# An antibody Fv against an archaeal molybdopterin synthase sulfur carrier subunit

The starting design was an antibody Fv modelled against the sulfur carrier subunit of an archaeal molybdopterin synthase. Every structure and binding outcome described here was computed, and none was measured.

Target sequence: MNIKIRAFGRYKDLMGKSEIKIKLKKGKTIWDVIDLLTEKYPILEKEKRFIIVSRNHTYASLETKLQDGDVITIFPPIVSGG

Starting design: VH: EVQLVESGGGLVQPGGSLRLSCAASEFFSSHHDMSWVRQAPGKGLEWVSVIDSDGNTDYADSVKGRFTISRDNSKNTLYLQMNSLRAEDTGVYYCAREPAISLKYWGQGTLVTVSS VL: DIQMTQSPSSLSASVGDRVTITCQASQDDDDNVNWYQQKPGKAPKLLIFDTDTLQTGVPSRFSASGSGTDFTFTISSLQPEDIATYYCHQNGDDSQTFGQGTRLEIK

Computed backbone of the complex, before any changes:
Amino acid sequence: MNIKIRAFGRYKDLMGKSEIKIKLKKGKTIWDVIDLLTEKYPILEKEKRFIIVSRNHTYASLETKLQDGDVITIFPPIVSGG
Amino acid sequence: EVQLVESGGGLVQPGGSLRLSCAASEFFSSHHDMSWVRQAPGKGLEWVSVIDSDGNTDYADSVKGRFTISRDNSKNTLYLQMNSLRAEDTGVYYCAREPAISLKYWGQGTLVTVSS
Amino acid sequence: DIQMTQSPSSLSASVGDRVTITCQASQDDDDNVNWYQQKPGKAPKLLIFDTDTLQTGVPSRFSASGSGTDFTFTISSLQPEDIATYYCHQNGDDSQTFGQGTRLEIK
Repeated sequence: MNIKIRAFGRYKDLMGKSEIKIKLKKGKTIWDVIDLLTEKYPILEKEKRFIIVSRNHTYASLETKLQDGDVITIFPPIVSGG
Repeated sequence: EVQLVESGGGLVQPGGSLRLSCAASEFFSSHHDMSWVRQAPGKGLEWVSVIDSDGNTDYADSVKGRFTISRDNSKNTLYLQMNSLRAEDTGVYYCAREPAISLKYWGQGTLVTVSS
Repeated sequence: DIQMTQSPSSLSASVGDRVTITCQASQDDDDNVNWYQQKPGKAPKLLIFDTDTLQTGVPSRFSASGSGTDFTFTISSLQPEDIATYYCHQNGDDSQTFGQGTRLEIK
């Protein structure tokens, strides 16, 4: 599966990019996207529990299964607690 | 740190059975894939089997029908039931955790010897 | 299944040398490649994943690149602690496959 990831706000700055493409095996979820992102960009590890995610412009849970061509958007919460 | 510890290796005759276990010393995520990888003495790495978070499994052709992978997420434990063992199954068996696309966390391995 | 042909099978180099190891996939599944280091008597260690991304804590002298069927792993300046066997690994929708390994020694 080919997945596009878009970063908003400070995540764009922390990653140094607004968009990346990743490839995952079939049956993977949004949780697997978050795991891969924090592995590729270790500075995001502390944000892992707070990342807000949409799938194709719709809120999605971590257990949501991915489909080929999905666009996953990550953005920070409005109020940083940490 | 994540630690994985394999156990259950030993000497067994051809046609025999062994059950390998892999325990995590810390919580490991139930959503990660778990794999067994083996290495014959002096040889390279060979992937054996994988189990995903939904319990779906896959196997190398060389072990299909003889080996069964399973997991117990409540115990943070991965298993490999090995039946109808052959001399070519001899090697060190590693468990590994696969967060997304790579085998990131590895155990130290357990030796399985299949010999007359 | 995809075969991963790794070369060379063994290599001897001096400290400070640039070392290059290659892997070739038997077909182009547009899959990513991972690279592992294994020291004698130890479990493999992930160095590089997703073709070219350096694992956290791995020295910057390690790098990799590739696409299609051709993948390259490089140590820019060999150090004594880099004595190991190196493996490429493909993990796509097919079953997982390791290369045969490259044993690296210091002259």

Numbering runs sequentially along each chain. Antibody residues are marked heavy or light, and unmarked residues belong to the target.

The Fv sat across a target helix and its neighbouring loops. Heavy His31 and heavy His32 met Trp31 and Asp35, while heavy Pro99, heavy Ala100, heavy Ile101 and light Phe49 covered Leu36 and Glu39. Salt bridges surrounded this patch: heavy Asp33 with Lys25 and Lys28, heavy Glu98 with Lys25, heavy Asp54 with Lys65, heavy Lys104 with Glu39, and light Asp50 with Lys40. Each variant was made from the best design so far, called the template, and compared with it.

## 1. Light T56A and G92N

Light T56A and G92N together were predicted to be neutral. In CDR-L2, light Thr56 had only grazed Glu39 and Pro42, and alanine made no lasting contact. In CDR-L3, asparagine remained as marginal to Lys25 as light Gly92 had been. The template was unchanged.

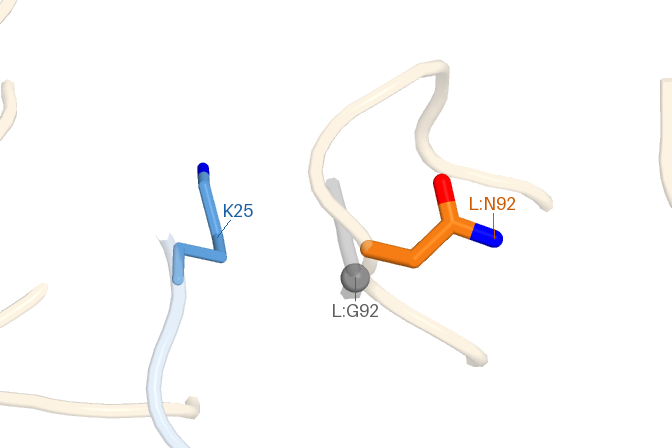
Light G92N beside Lys25, with the old side chain gray, the new one orange and target residues blue. Throughout, dashed lines are the polar contacts of just the one model drawn; the discussion ignores those that don't recur across predictions.

## 2. Light G92Q

On its own, light G92Q was predicted to be harmless but no improvement, and it was not kept. Like glycine and asparagine, the longer amide only brushed Lys25, suggesting that this position contributed little to recognition.

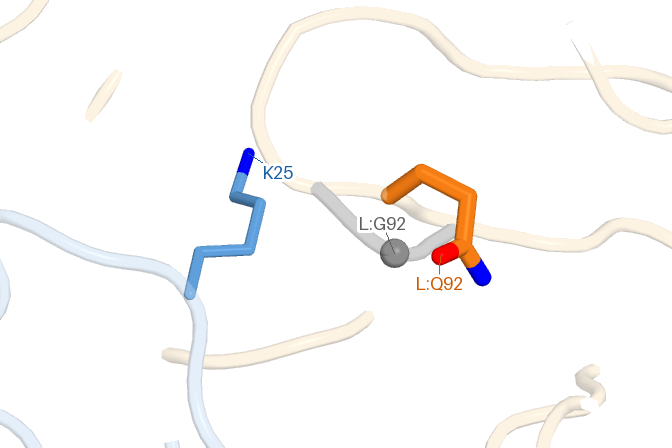
Light G92Q with target Lys25.

## 3. Heavy S29D with light F49L and T53S

Heavy S29D with light F49L and T53S was predicted to be beneficial, and this variant became the template. Heavy position 29, in CDR-H1, had no stable target contact before or after. At framework position 49, light leucine stayed against Glu39 and Lys40 but gave up phenylalanine's contact with Leu36. Light Ser53, in CDR-L2, preserved threonine's hydrogen bond to Lys40.

Elsewhere, light Gln55 gained a hydrogen bond to the Glu39 backbone, heavy Pro99 reached Asp35, and heavy Lys104 settled against Glu39. The smaller light-chain residues may have allowed a closer fit, but no edit could be credited alone.

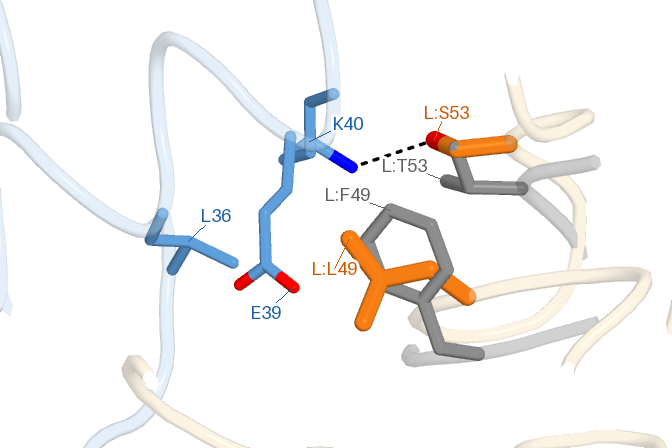
Light F49L and T53S with target Leu36, Glu39 and Lys40.

## 4. Light D50T

Light D50T was predicted to be strongly deleterious and was discarded. In CDR-L2, threonine replaced the salt bridge to Lys40 with hydrogen bonds, and light Asp52 took over the charge pairing. Farther away, light Asp29 lost its hydrogen bond to Lys23, light Asp93 lost its own to Lys26, and heavy Pro99 left Asp35. The original salt bridge probably helped position the wider interface.

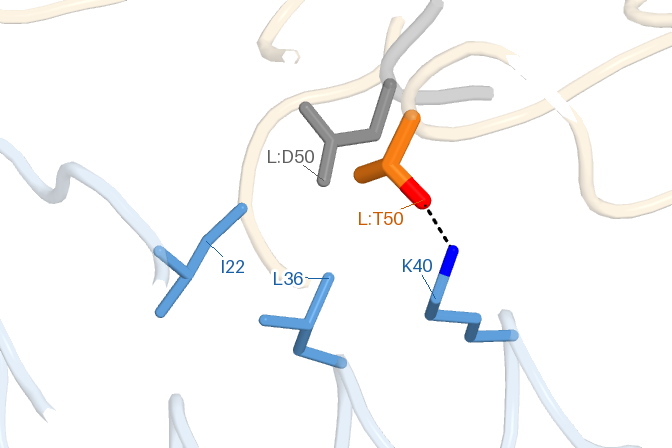
Light D50T with target Ile22, Leu36 and Lys40.

## 5. Light D31F

The prediction for light D31F was that it would be helpful, and it entered the template. This CDR-L1 edit traded a salt bridge with Lys23 for a glancing aromatic contact. Light Asp30 gained a hydrogen bond to Asn2, while light Asp29 lost its backbone bond to Lys23. These contacts did not readily explain the gain, although removing a charge from a run of aspartates may have eased repulsion within the loop.

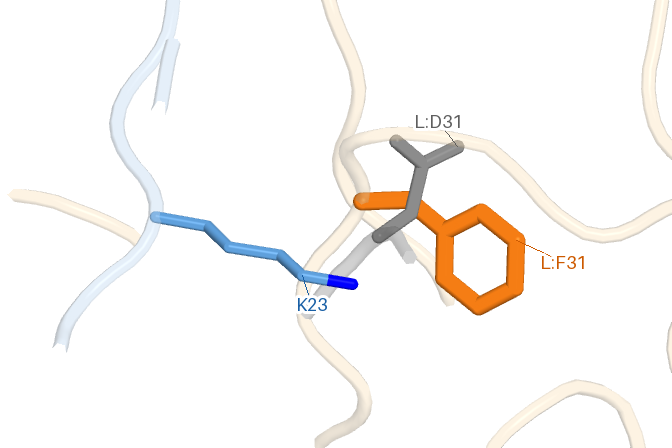
Light D31F with target Lys23.

## 6. Heavy E98P

Heavy E98P was predicted to be severely harmful, so glutamate stayed. Its salt bridge from the base of CDR-H3 to Lys25 vanished, and proline made no sustained contact. Heavy Lys104 also lost its bridge to Glu39, and heavy His31 no longer rested against Asp35. Both the missing charge and proline's constraint on the backbone could have contributed.

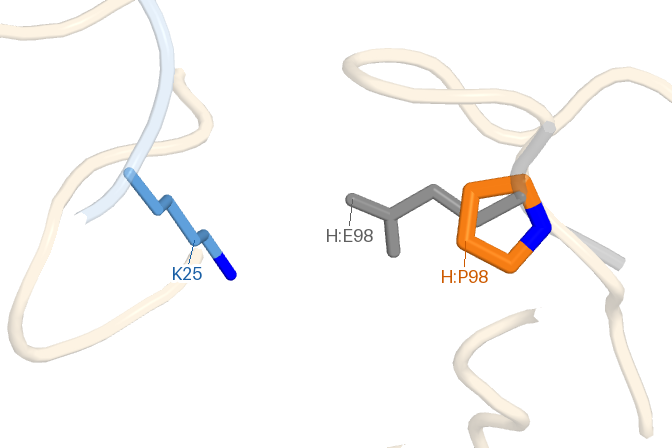
Heavy E98P with target Lys25.

## 7. Heavy K104R

With heavy K104R, the predicted effect was neutral, and the template stood. Arginine lay against Glu39 and maintained the salt bridge that lysine had made from CDR-H3. Either long, positive side chain appeared to suit this helix glutamate.

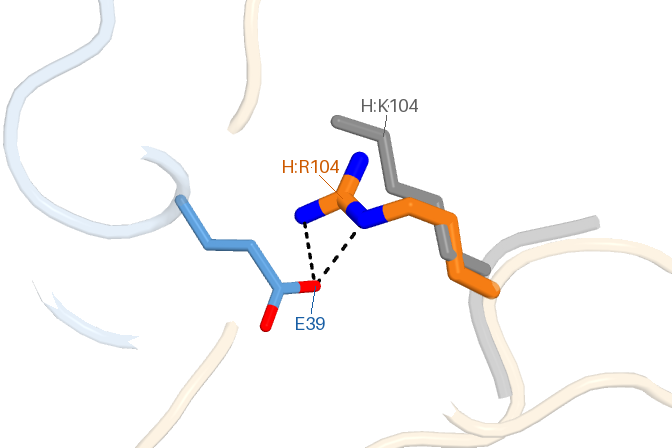
Heavy K104R with target Glu39.

## 8. Light D50E

Light D50E was predicted to be deleterious and was not retained. Glutamate still formed the salt bridge to Lys40, so the contacts alone did not account for the decline. Taken with the larger penalty for threonine, the result suggested that the site favored both a negative charge and aspartate's shorter reach.

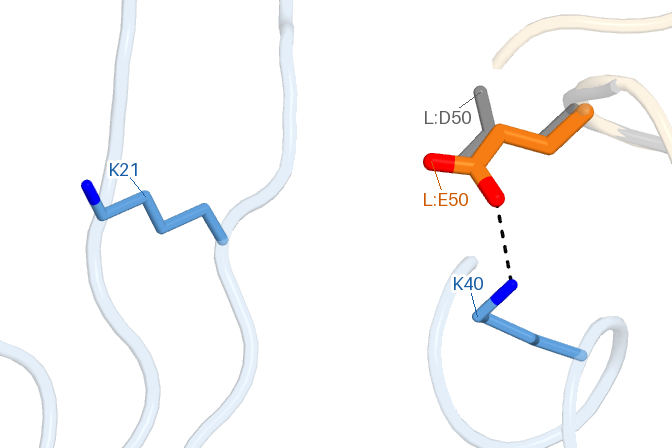
Light D50E with target Lys21 and Lys40.

## 9. Heavy P99V and I101V

Together, heavy P99V and I101V were predicted to be beneficial, and both were carried forward. The CDR-H3 valines kept their predecessors' partners: Asp35 and Glu39 for heavy position 99, and Leu36 for heavy position 101. Between them, heavy Ala100 gained a backbone hydrogen bond to Lys28 and contact with Asp35. Heavy Glu98 added a salt bridge to Lys28, although heavy His31 slipped away from Asp35.

Releasing the proline ring and trimming the isoleucine may have let the loop seat better against the helix. Their separate contributions were unresolved.

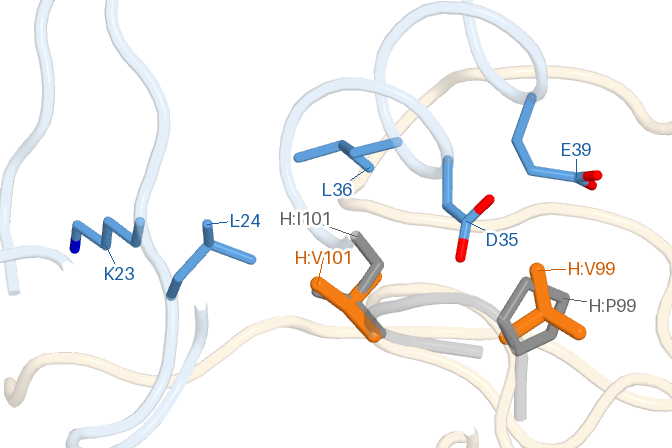
Heavy P99V and I101V with target Lys23, Leu24, Asp35, Leu36 and Glu39.

## 10. Light D30E, N32S and T56N

The combination of light D30E, N32S and T56N was predicted to be harmful and was dropped. In CDR-L1, light Glu30 kept the hydrogen bond to Asn2 and added one to the Met1 backbone, but remained near the like-charged Asp68. Light Ser32 lost asparagine's hydrogen bond to the Lys23 backbone, while light Asn56 made fuller contact with Pro42. The lost backbone bond was a plausible, though untested, cause.

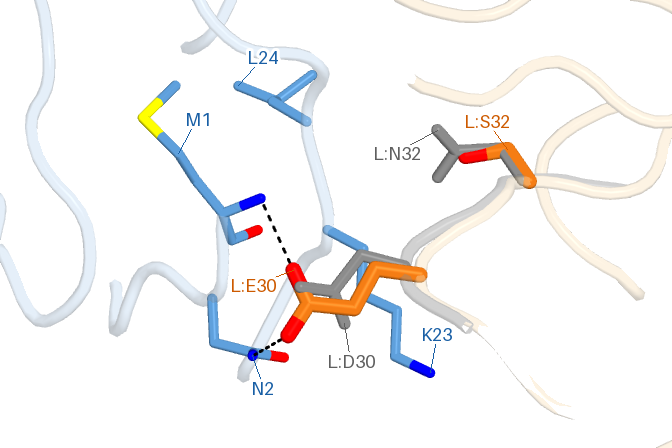
Light D30E and N32S with target Met1, Asn2, Lys23 and Leu24.

## 11. Light F31N and D93E

Pairing light F31N with D93E was predicted to be highly deleterious, and neither was kept. Light Asn31 lost phenylalanine's faint contact with Lys23. In CDR-L3, light Glu93 retained the hydrogen bond to the Lys26 backbone and added one to Met1, but leaned on Lys25 instead of Lys26. Light Asp30 switched from Asn2 to a salt bridge with Lys23.

Across the interface, heavy Ala100 lost its bond to Lys28 and heavy Val101 left Leu36. The new light-chain contacts may therefore have come at the expense of CDR-H3 seating.

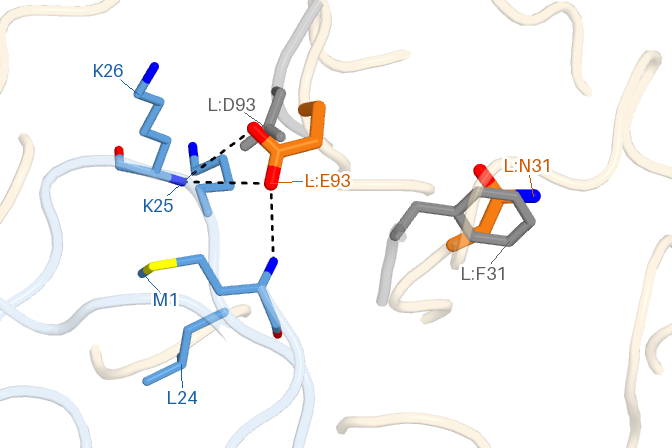
Light D93E and F31N with target Met1, Leu24, Lys25 and Lys26.

## 12. Heavy H32N and light L49F

Heavy H32N with light L49F was predicted to be neutral, leaving the template in place. In CDR-H1, histidine's hydrogen bond to Asp35 dwindled to a slight touch. Light Phe49 spanned Leu36, Glu39 and Lys40, where leucine now met only Glu39. Light Asp50 replaced light Ser53 in lying against Lys40, and light Gln55 lost its bond to Glu39. Gains and losses may have cancelled.

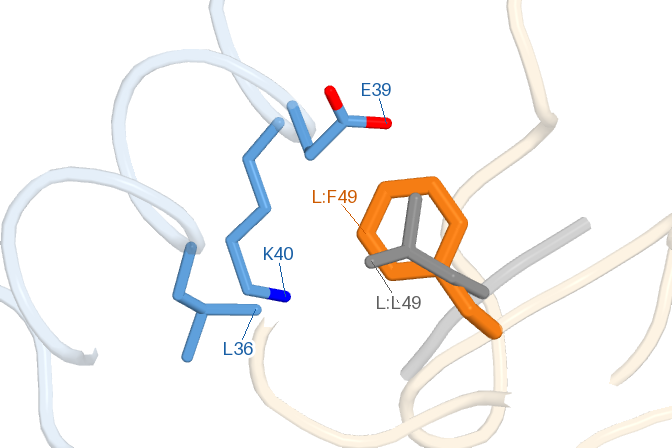
Light L49F with target Leu36, Glu39 and Lys40.

## 13. Heavy F28Y and V101I with light F31D

Heavy F28Y and V101I with light F31D were predicted to be harmful and were set aside. Heavy position 28, in CDR-H1, remained without a steady partner, heavy Ile101 met Leu36 as valine had, and light Asp31 lay against Lys23. Heavy His31 gained a hydrogen bond to Asp32, but the bonds from light Asp30 to Asn2 and light Gln55 to Glu39 disappeared. Undoing light D31F, helpful in isolation, probably contributed.

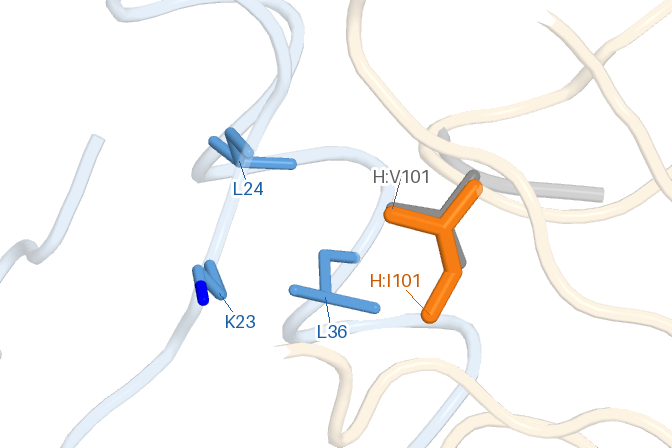
Heavy V101I with target Lys23, Leu24 and Leu36.

## 14. Light F31D and N91D

Light F31D combined with N91D was predicted to be very harmful and was not adopted. In CDR-L3, light Asp91 turned asparagine's hydrogen bond with Lys25 into a salt bridge. Light Asp31 made no persistent contact, and light Asp30 again lost Asn2. Lys25 already had acidic partners in heavy Asp33 and heavy Glu98, so another may have crowded negative charge, though the two edits' effects could not be separated.

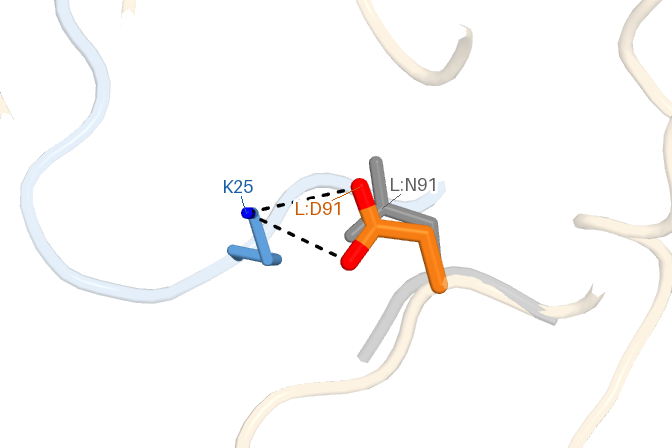
Light N91D with target Lys25.

## 15. Heavy A100G with light S53A and N91I

The predicted effect of heavy A100G with light S53A and N91I was deleterious, and the template held. Heavy Gly100 kept the backbone bond to Lys28 but lacked the methyl group that had met Asp35 and Leu36. Light Ala53 and light Ile91 still touched Lys40 and Lys25, respectively, but their side chains could not hydrogen-bond.

Light Asp30 and light Phe31 closed on Lys23, the former making a salt bridge, while light Asp30, Asn32 and Gln55 lost hydrogen bonds. Each edit removed an interaction, so any could have mattered.

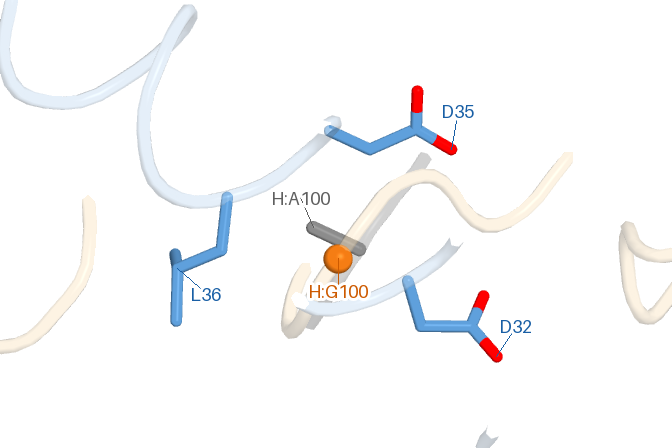
Heavy A100G with target Asp32, Asp35 and Leu36.

## 16. Light D29T and L49F

Light D29T with L49F was predicted to be harmless, without improving on the template. In CDR-L1, threonine only skimmed Lys23, losing the backbone hydrogen bond that light Asp29 had by then regained. Light Phe49 repeated the exchange seen in variant 12, covering more of the helix while light Gln55 lost Glu39. Leucine and phenylalanine thus appeared to be comparable solutions.

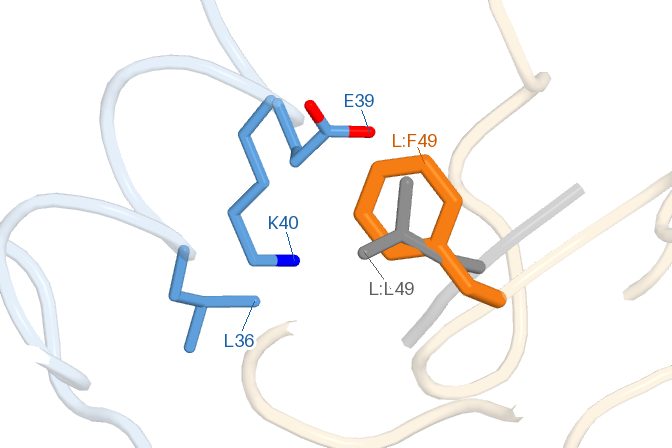
Light L49F beside target Leu36, Glu39 and Lys40.

## What the target favors

The best design was variant 9, carrying heavy S29D, P99V and I101V and light D31F, F49L and T53S. It was predicted to be far better than the start, with a confidently modelled interface.

Final design: VH: EVQLVESGGGLVQPGGSLRLSCAASEFFDSHHDMSWVRQAPGKGLEWVSVIDSDGNTDYADSVKGRFTISRDNSKNTLYLQMNSLRAEDTGVYYCAREVAVSLKYWGQGTLVTVSS VL: DIQMTQSPSSLSASVGDRVTITCQASQDDDFNVNWYQQKPGKAPKLLILDTDSLQTGVPSRFSASGSGTDFTFTISSLQPEDIATYYCHQNGDDSQTFGQGTRLEIK

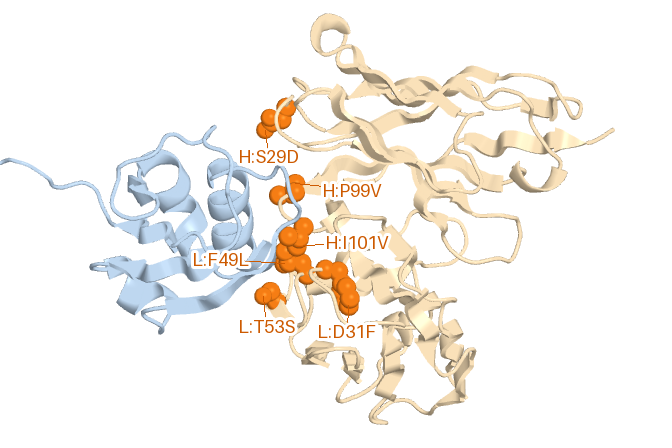
The final complex, with the target pale blue, the binder pale orange and side chains that differ from the start as orange spheres.

The predictions favored compact nonpolar residues at heavy positions 99 to 101, against Asp35, Leu36 and Glu39, with leucine or phenylalanine at light 49. Around them, they favored acids facing the target's lysines, most clearly light Asp50 at Lys40 and heavy Glu98 at Lys25 and Lys28. Heavy Asp33 and heavy Asp54 also formed salt bridges but were never varied. Heavy position 104 accepted lysine or arginine opposite Glu39.

Phenylalanine was preferred over aspartate at light 31, despite its scant contact. The hydrogen-bonding light Asn32, Ser53, Asn91 and Asp93 appeared worth preserving, although they were changed only in combinations.

The predictions argued against lengthening or neutralizing light Asp50, placing proline at heavy 98 and, less certainly, adding acids at light 31 and 91. On this lysine-rich surface, they favored well-placed charges over additional ones.